Scientist: How does a helical minibinder grip a surface where exposed hydrophobic side chains lie among polar ones, on strands edged by loops? It has to cover the former while making up for the water it strips from the latter. Our target is a DUF7770 domain-containing protein from Eurotiomycetidae.

The target sequence is MNFTAPIFQPIQFVPASKKPEILELPVLHISAVAHARLESGGNHWTFYMTVSSTESIQVDMTPSYTVPSTITSGGSKGNLVVSQLTYKFSPDSTKIVRLDVRDGLTVKHFVELLESEKRHLFEFNELGQGCRFWVDDQLTLFSEKGLLTNQNQVEEARASILTQYPDEKQYPLVVGSYYG

The starting binder, 71 residues long, is MSAELTPREERIVRRAADFLRSFGIDTEEMPPLFIIQLGIHFLAGDHSPEGPELRRELREIVKRLRPYMAA

Predicted complex (target, then binder):
């Protein structure tokens, strides 16, 4: 198998062939979710969009590890990975914070907002850190644009992001950077 | 040094794809570099005895391939 480095695409859909279908899915609510505790400390945080009783769309800012950061020495550009899942939350979730959304939204409304605000153009430090900052920053964006309807839930999510799960120790936020 | 994956590296990437599928992620359309990237990403929280070793092996592939990647 020949390896050829692909052209970098900041937004990736999983599966790629399902992008039009994914974008049309109605969003019933979203959740900010902490996955398992990392060996290095803290949790990886991501968004899950509930689209039916059995399915979700994960919207996950992930380090590329291979495409160099333009701002942070040793860091990497991120990919916003939008994945169709046959479950609501990862089995390794350690904290789930529900975020009620305005009626009538689709996955496209969230993805296009992120893209128009250049929130997909994000970079991680040399340790691959930045995801919690990114999620926190989008909570602000989604709330300011009127997509989130319950501010108590937003406040709970912000507080939870500063906490390591499941042991509930405080874990300070590491700032990431946008390059666009 | 080749820009191709070695047979050993192909086996490592297949193990990463298996892990991602066990995590519910559809890998069928993924190019190998993306499988490697997501493997490193999702294995960071895997505490099985095999997880850290697989993650390390994937990082070794990235390190070998880096000189062949576009700037």
């Amino acid at each position: 198998m020949n390896f050829t480095a692909p052209i970098f695409q900041p937004i990736q859909f999983v599966p790629a062939s399902k992008k039009p279908e994914i974008l049309e899915l109605p969003v019933l609510h979203i959740s900010a979710v902490a996955h398992a505790r990392l060996e290095s400390g803290g949790n990886h945080w991501t968004f899950y969009m509930t689209v039916s009783s059995t399915e979700s769309i994960q919207v996950d800012m992930t380090p590329s590890y291979t495409v160099p950061s333009t701002i942070t020495s040793g860091g990497s550009k991120g990919n916003l990975v939008v994945s169709q899942l046959t479950y609501k939350f990862s089995p390794d979730s350690t904290k789930i914070v529900r975020l009620d959304v305005r009626d009538g939204l689709t996955v496209k409304h969230f993805v296009e907002l992120l893209e128009s605000e250049k929130r997909h153009l994000f970079e991680f430090n040399e340790l691959g850190q930045g995801c919690r900052f990114w999620v926190d920053d989008q909570l602000t964006l989604f709330s300011e644009k009127g997509l989130l309807t319950n501010q108590n839930q937003v406040e709970e999510a912000r507080a939870s992001i500063l906490t390591q799960y499941p042991d509930e120790k405080q874990y300070p936020l590491v700032v990431g950077s946008y390059y666009g | 040094m080749s820009a191709e994956l070695t047979p050993r590296e192909e086996r490592i990437v297949r193990r990463a794809a298996d892990f991602l599928r066990s995590f519910g992620i559809d890998t069928e359309e993924m190019p190998p570099l993306f499988i490697i990237q997501l493997g490193i990403h999702f294995l960071a929280g895997d505490h099985s005895p095999e997880g850290p070793e697989l993650r390390r092996e994937l990082r070794e592939i990235v390190k070998r391939l880096r000189p062949y990647m576009a700037a």

Colleague: Every structure and every effect on binding here is a computer prediction, not a measurement. In the starting model, the binder's second helix lies across the site. Each mutant is made from the best design so far, the incumbent, and compared with it.

Scientist: What does Ala3Thr + Ile40Met do?

Colleague: It scores above the starting design and becomes the incumbent. In the binder's N-terminal loop, Thr3 rests against target Phe3, which alanine only grazes. On the second helix, Met40 lies against target Tyr65, as isoleucine does. Binder Arg55 also gains a hydrogen bond to Tyr65, and binder Leu33 and Arg66 reach target Thr66, while contacts with target Asn2 and Pro15 lapse. Closer packing may help, but the substitutions arrive together, so neither can take the credit.

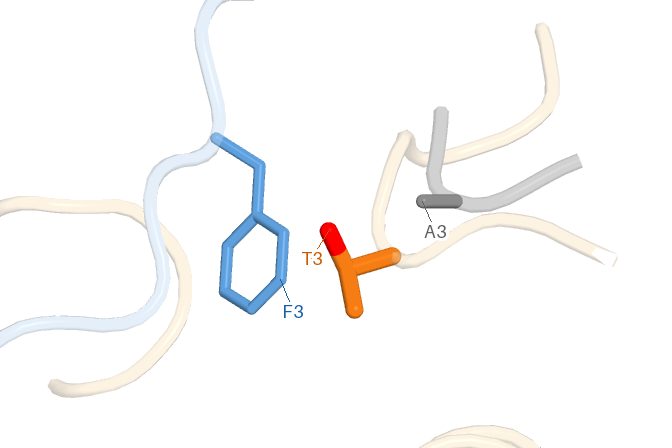
Ala3Thr is shown beside target Phe3, with the old side chain gray, the new one orange and target residues blue. Each close-up shows one of several predicted models, with close polar atoms joined by dashes; the discussion ignores those that don't recur across predictions.

Scientist: And Ala44Gln, further along the second helix?

Colleague: It ranks level with the incumbent and is not kept. Alanine skims target Arg37, Leu38 and Glu39. Glutamine meets Leu38 and hydrogen-bonds to target Tyr65, and its backbone bonds to that of Glu39. However, binder Arg55 loses its bond to Tyr65, so this may be an exchange with no net benefit.

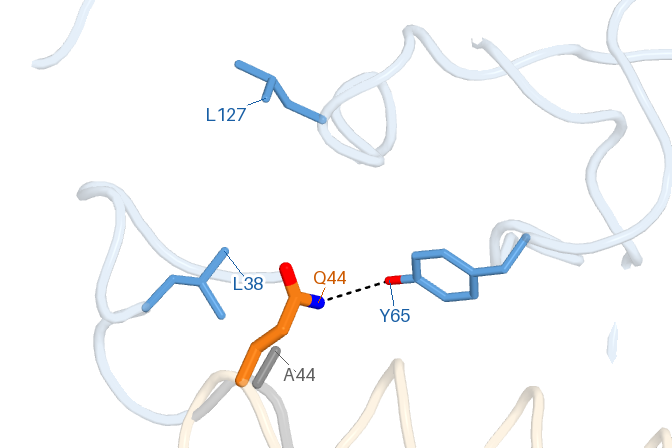
Ala44Gln is shown with target Leu38, Tyr65 and Leu127.

Scientist: How does Phe34Ile compare?

Colleague: It scores far below the incumbent. From the second helix, the phenylalanine ring spans Gln12, Val14 and Val81 on the target's strands. Isoleucine retains only Gln12, and binder Gln37 loses its bond to the backbone of target Pro63. Both side chains are hydrophobic, so the patch probably needs the ring's reach and breadth.

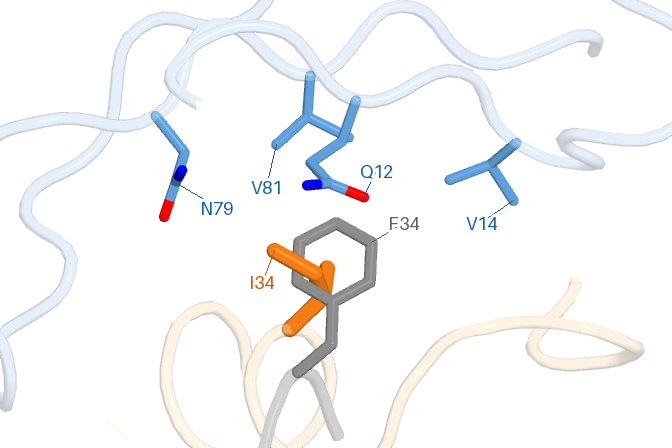
Phe34Ile is shown with target Gln12, Val14, Asn79 and Val81.

Scientist: What about Pro32Asn + Ala71Val?

Colleague: The pair ranks much lower. Binder Pro32 sits against target Met1, whereas asparagine finds no lasting partner. At the binder's C-terminus, valine merely brushes target Lys77, where alanine has no stable contact. Binder Gln37 also loses its bonds to target Thr62 and Pro63. Proline's rigidity may help seat the second helix, though neither substitution is tested alone.

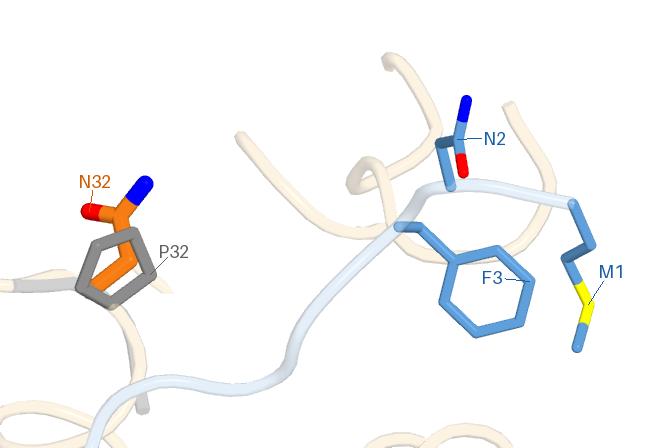
Pro32Asn is shown with target Met1, Asn2 and Phe3.

Scientist: Where does Glu4Asp + Val13Pro land?

Colleague: About even, and the incumbent stays. Binder Glu4, in a loop, and Val13, in the first helix, only graze target Phe3 and Met1, respectively, and their replacements make no persistent contact. Binder Asp26 regains target Pro15, while binder Phe34 loses target Val14 and binder Gln37 its bond to target Pro63. Proline usually disrupts a helix, but no net cost shows here.

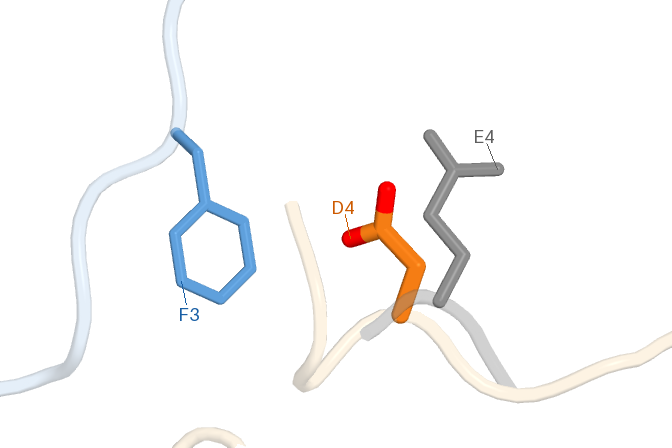
Glu4Asp is shown beside target Phe3.

Scientist: Back at position 40, what does Met40Leu give?

Colleague: A mutant that scores below the incumbent. Leucine still lies against target Tyr65, but binder Arg55 no longer bonds to that tyrosine, and binder Phe23 leaves target Asp92. Flexible, unbranched methionine may fit the ring more comfortably than leucine or the original isoleucine. That is an inference, since all three touch it.

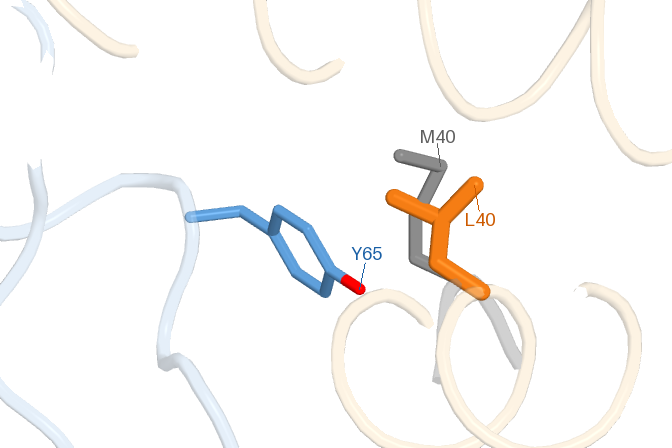
Met40Leu is shown beside target Tyr65.

Scientist: Suppose the second helix carries Gln37Phe.

Colleague: That ranks lower. The binder's glutamine hydrogen-bonds to target Thr62, Asn79 and the Pro63 backbone, and nestles against Pro63 and Ser64. Phenylalanine touches Ser64 and Asn79 but makes none of those bonds. An amide can both donate and accept hydrogen bonds, so the ring probably covers polar groups without replacing their partner.

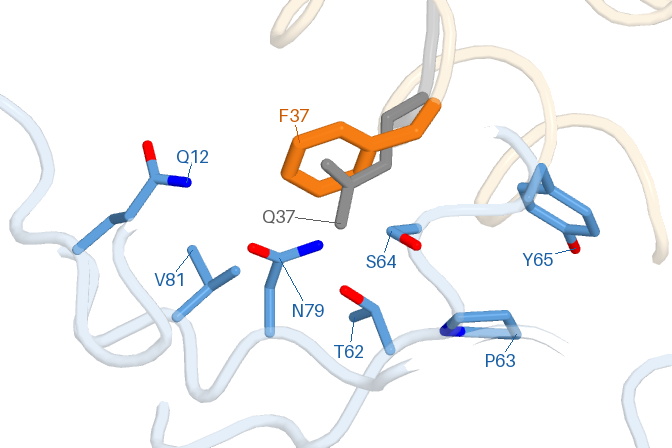
Gln37Phe is shown with target Gln12, Thr62, Pro63, Ser64, Tyr65, Asn79 and Val81.

Scientist: And Glu29Met + Gln37Tyr?

Colleague: This scores below the incumbent too, and the binder adopts a different pose. Its loop residue Glu29 hydrogen-bonds to target Ser17 and the backbones of Ala16 and Ser17, while methionine holds nothing consistently. Tyr37 bonds to target Asp60 and lies against Asp60, Thr62 and Val81, without the glutamine's bonds. Two polar anchors change at once, so the cost cannot be divided between them.

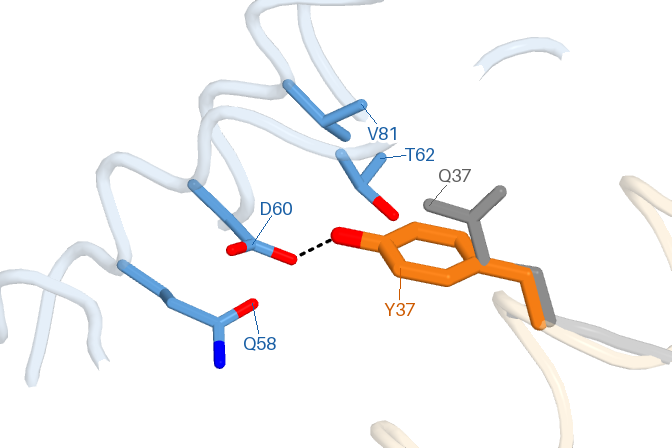
Gln37Tyr is shown with target Gln58, Asp60, Thr62 and Val81, the old binder laid onto the new pose.

Scientist: What happens with Phe34Glu + Met40Tyr?

Colleague: It ranks far lower, and the prediction cannot place the binder reliably, so there are no new contacts to interpret. Putting a carboxylate where the ring covers target Val14 and Val81 is plausibly costly, consistent with Phe34Ile. A bulkier neighbor for target Tyr65 may also contribute.

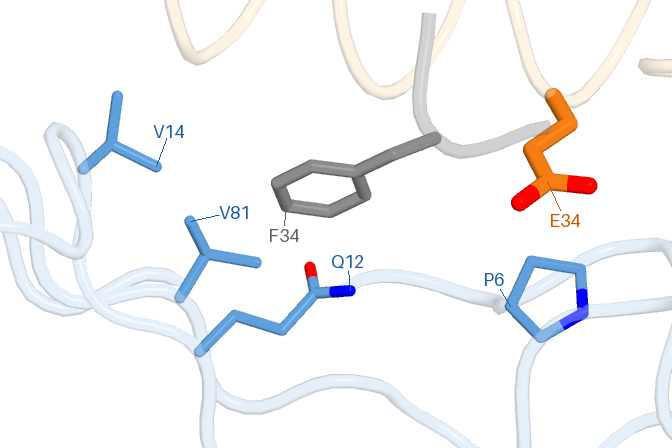
Phe34Glu is shown with target Pro6, Gln12, Val14 and Val81.

Scientist: How about Phe23Pro + Leu33Glu?

Colleague: Together they score below the incumbent. In the first helix, proline keeps the backbone bond to target Tyr87 but gives up the ring's contacts with Ser90 and Asp92. In the second, glutamate retains target Phe3 but loses leucine's contacts with Pro6 and Thr66. Binder Leu5 and Met69 gain contacts near the target's N-terminus, evidently not enough to compensate. Either substitution could be responsible.

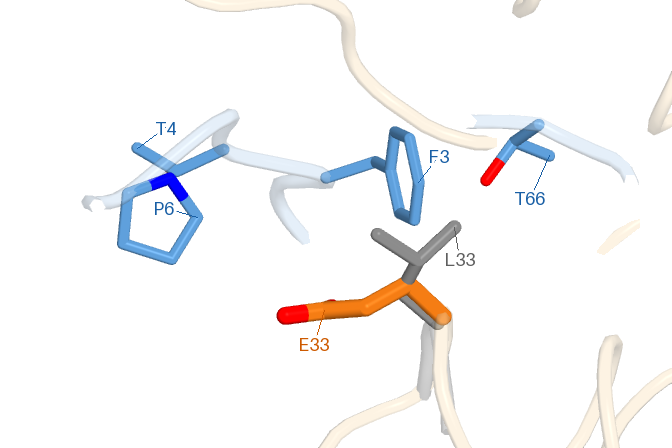
Leu33Glu is shown with target Phe3, Thr4, Pro6 and Thr66.

Scientist: What does Ile25Leu do in the loop between those helices?

Colleague: It ranks higher and becomes the new incumbent, retaining Thr3 and Met40. Isoleucine lightly touches target Val14 and Leu85. Leucine does likewise and also brushes Ser83, while neighboring binder Asp26 recovers target Pro15. Moving the branch away from the backbone may let the loop settle, but such small contact changes do not fully explain the gain.

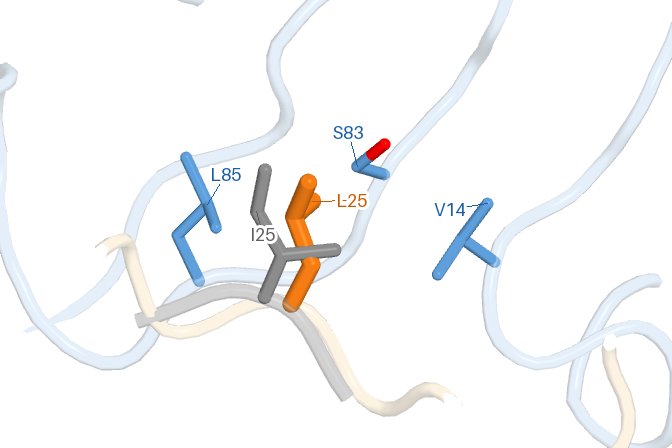
Ile25Leu is shown with target Val14, Ser83 and Leu85.

Scientist: And Gly45Phe + His47Tyr, where the second helix ends?

Colleague: They score about the same as the new incumbent and are not carried forward. Where glycine only skirts the target, Phe45 meets its His35, Ala36, Leu38 and His44. Tyr47 keeps histidine's bond to the backbone of target Arg37 and adds contact with Ala36. Binder Phe23 and Leu25 gain contacts too. The contacts leave it unclear why all this brings no advantage.

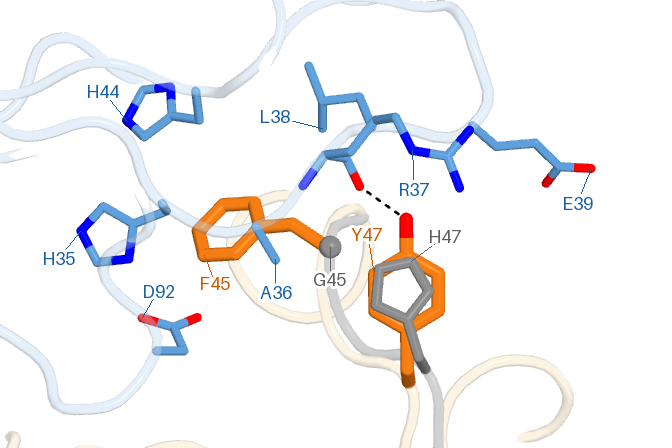
Gly45Phe + His47Tyr is shown with target His35, Ala36, Arg37, Leu38, Glu39, His44 and Asp92.

Scientist: What does the hydroxyl of Phe42Tyr do?

Colleague: The rank is essentially unchanged, so the incumbent stands. On the second helix, phenylalanine just reaches target Gln58 and Asp60, whereas tyrosine hydrogen-bonds to Gln58. Some packing is gained elsewhere, but binder His41 loses its bond to target Asp60, and binder Val62 and Arg66 let go of target Tyr65. Gains and losses may cancel.

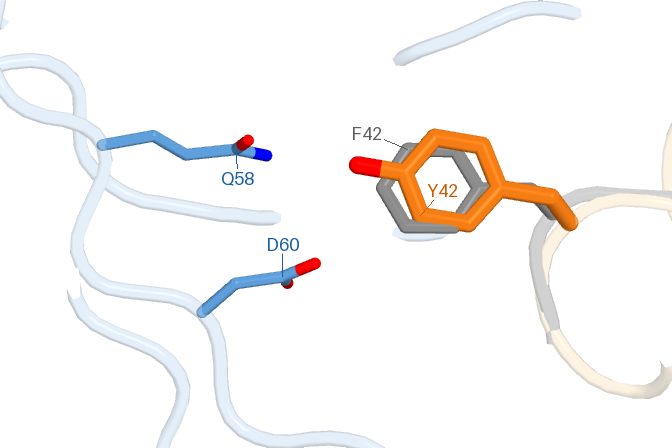
Phe42Tyr is shown with target Gln58 and Asp60.

Scientist: How does His47Arg fare?

Colleague: It scores on a par with the incumbent and is not adopted. Arginine keeps the bond to the backbone of target Arg37, though it brings a positive charge near that residue's own. Histidine, tyrosine and arginine all preserve the bond, which suggests a tolerant loop position, perhaps because solvent screens the charges.

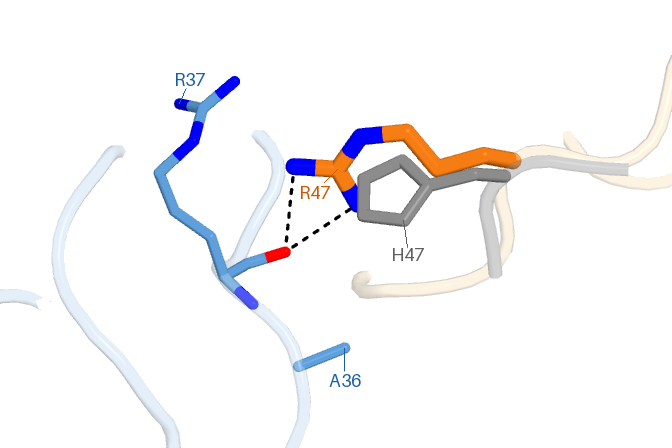
His47Arg is shown with target Ala36 and Arg37.

Scientist: And Phe42Tyr + His47Arg together?

Colleague: The combination ranks no higher or lower to speak of. The bonds to target Gln58 and the Arg37 backbone recur, as does the pairing of like charges. Binder Phe34 gains target Asn79, while binder Phe23 and Leu33 lose target Asp92 and Pro6, respectively. The substitutions show no sign of reinforcing each other, and the incumbent remains.

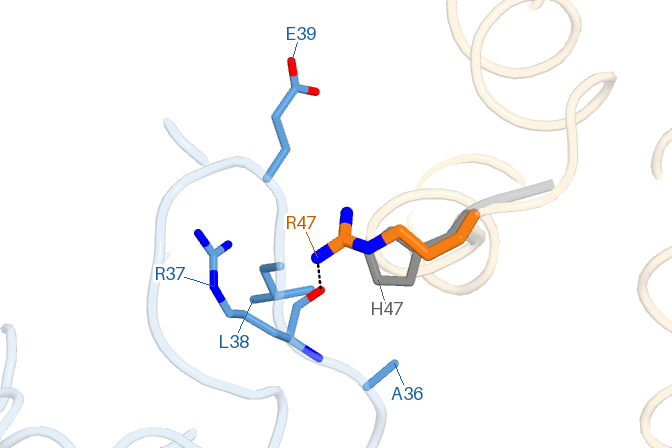
His47Arg is shown with target Ala36, Arg37, Leu38 and Glu39.

Scientist: Which design is best overall?

Colleague: The one carrying Ala3Thr + Ile25Leu + Ile40Met. It scores above the start, and its interface is predicted with confidence.

Its sequence is MSTELTPREERIVRRAADFLRSFGLDTEEMPPLFIIQLGMHFLAGDHSPEGPELRRELREIVKRLRPYMAA

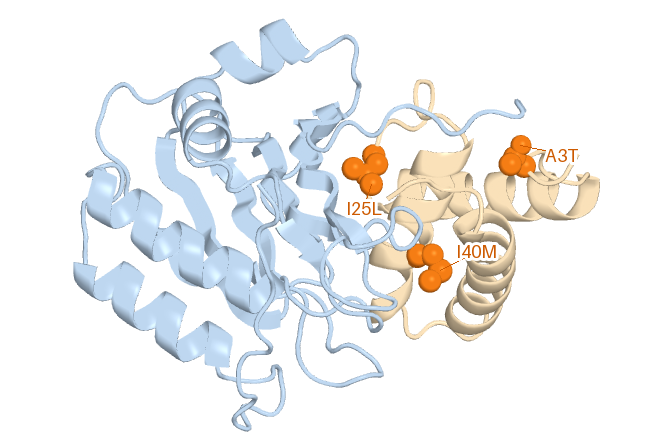
The final complex shows the target in pale blue and the binder in pale orange, with side chains that differ from the start as orange spheres.

Scientist: So what does this target want from a binder?

Colleague: The predictions favor a second helix that matches each patch's chemistry. That means a broad aromatic at binder position 34 over target Gln12, Val14 and Val81, and methionine at 40 beside target Tyr65. Between them belongs an amide at 37, which in the final model bonds to target Thr66 and Asn79. Leucine is preferred at loop position 25.

Binder Phe23, Glu29, Pro32 and Leu33 look worth keeping, though each is changed only in a pair. Binder His41 bonds to target His44 and Asp60, but is never varied. The predictions argue against shrinking or charging position 34, putting an aromatic at 37, or using leucine at 40. Extra bulk or hydrogen bonds at binder positions 42, 44, 45 and 47 are tolerated, but bring no predicted gain in binding.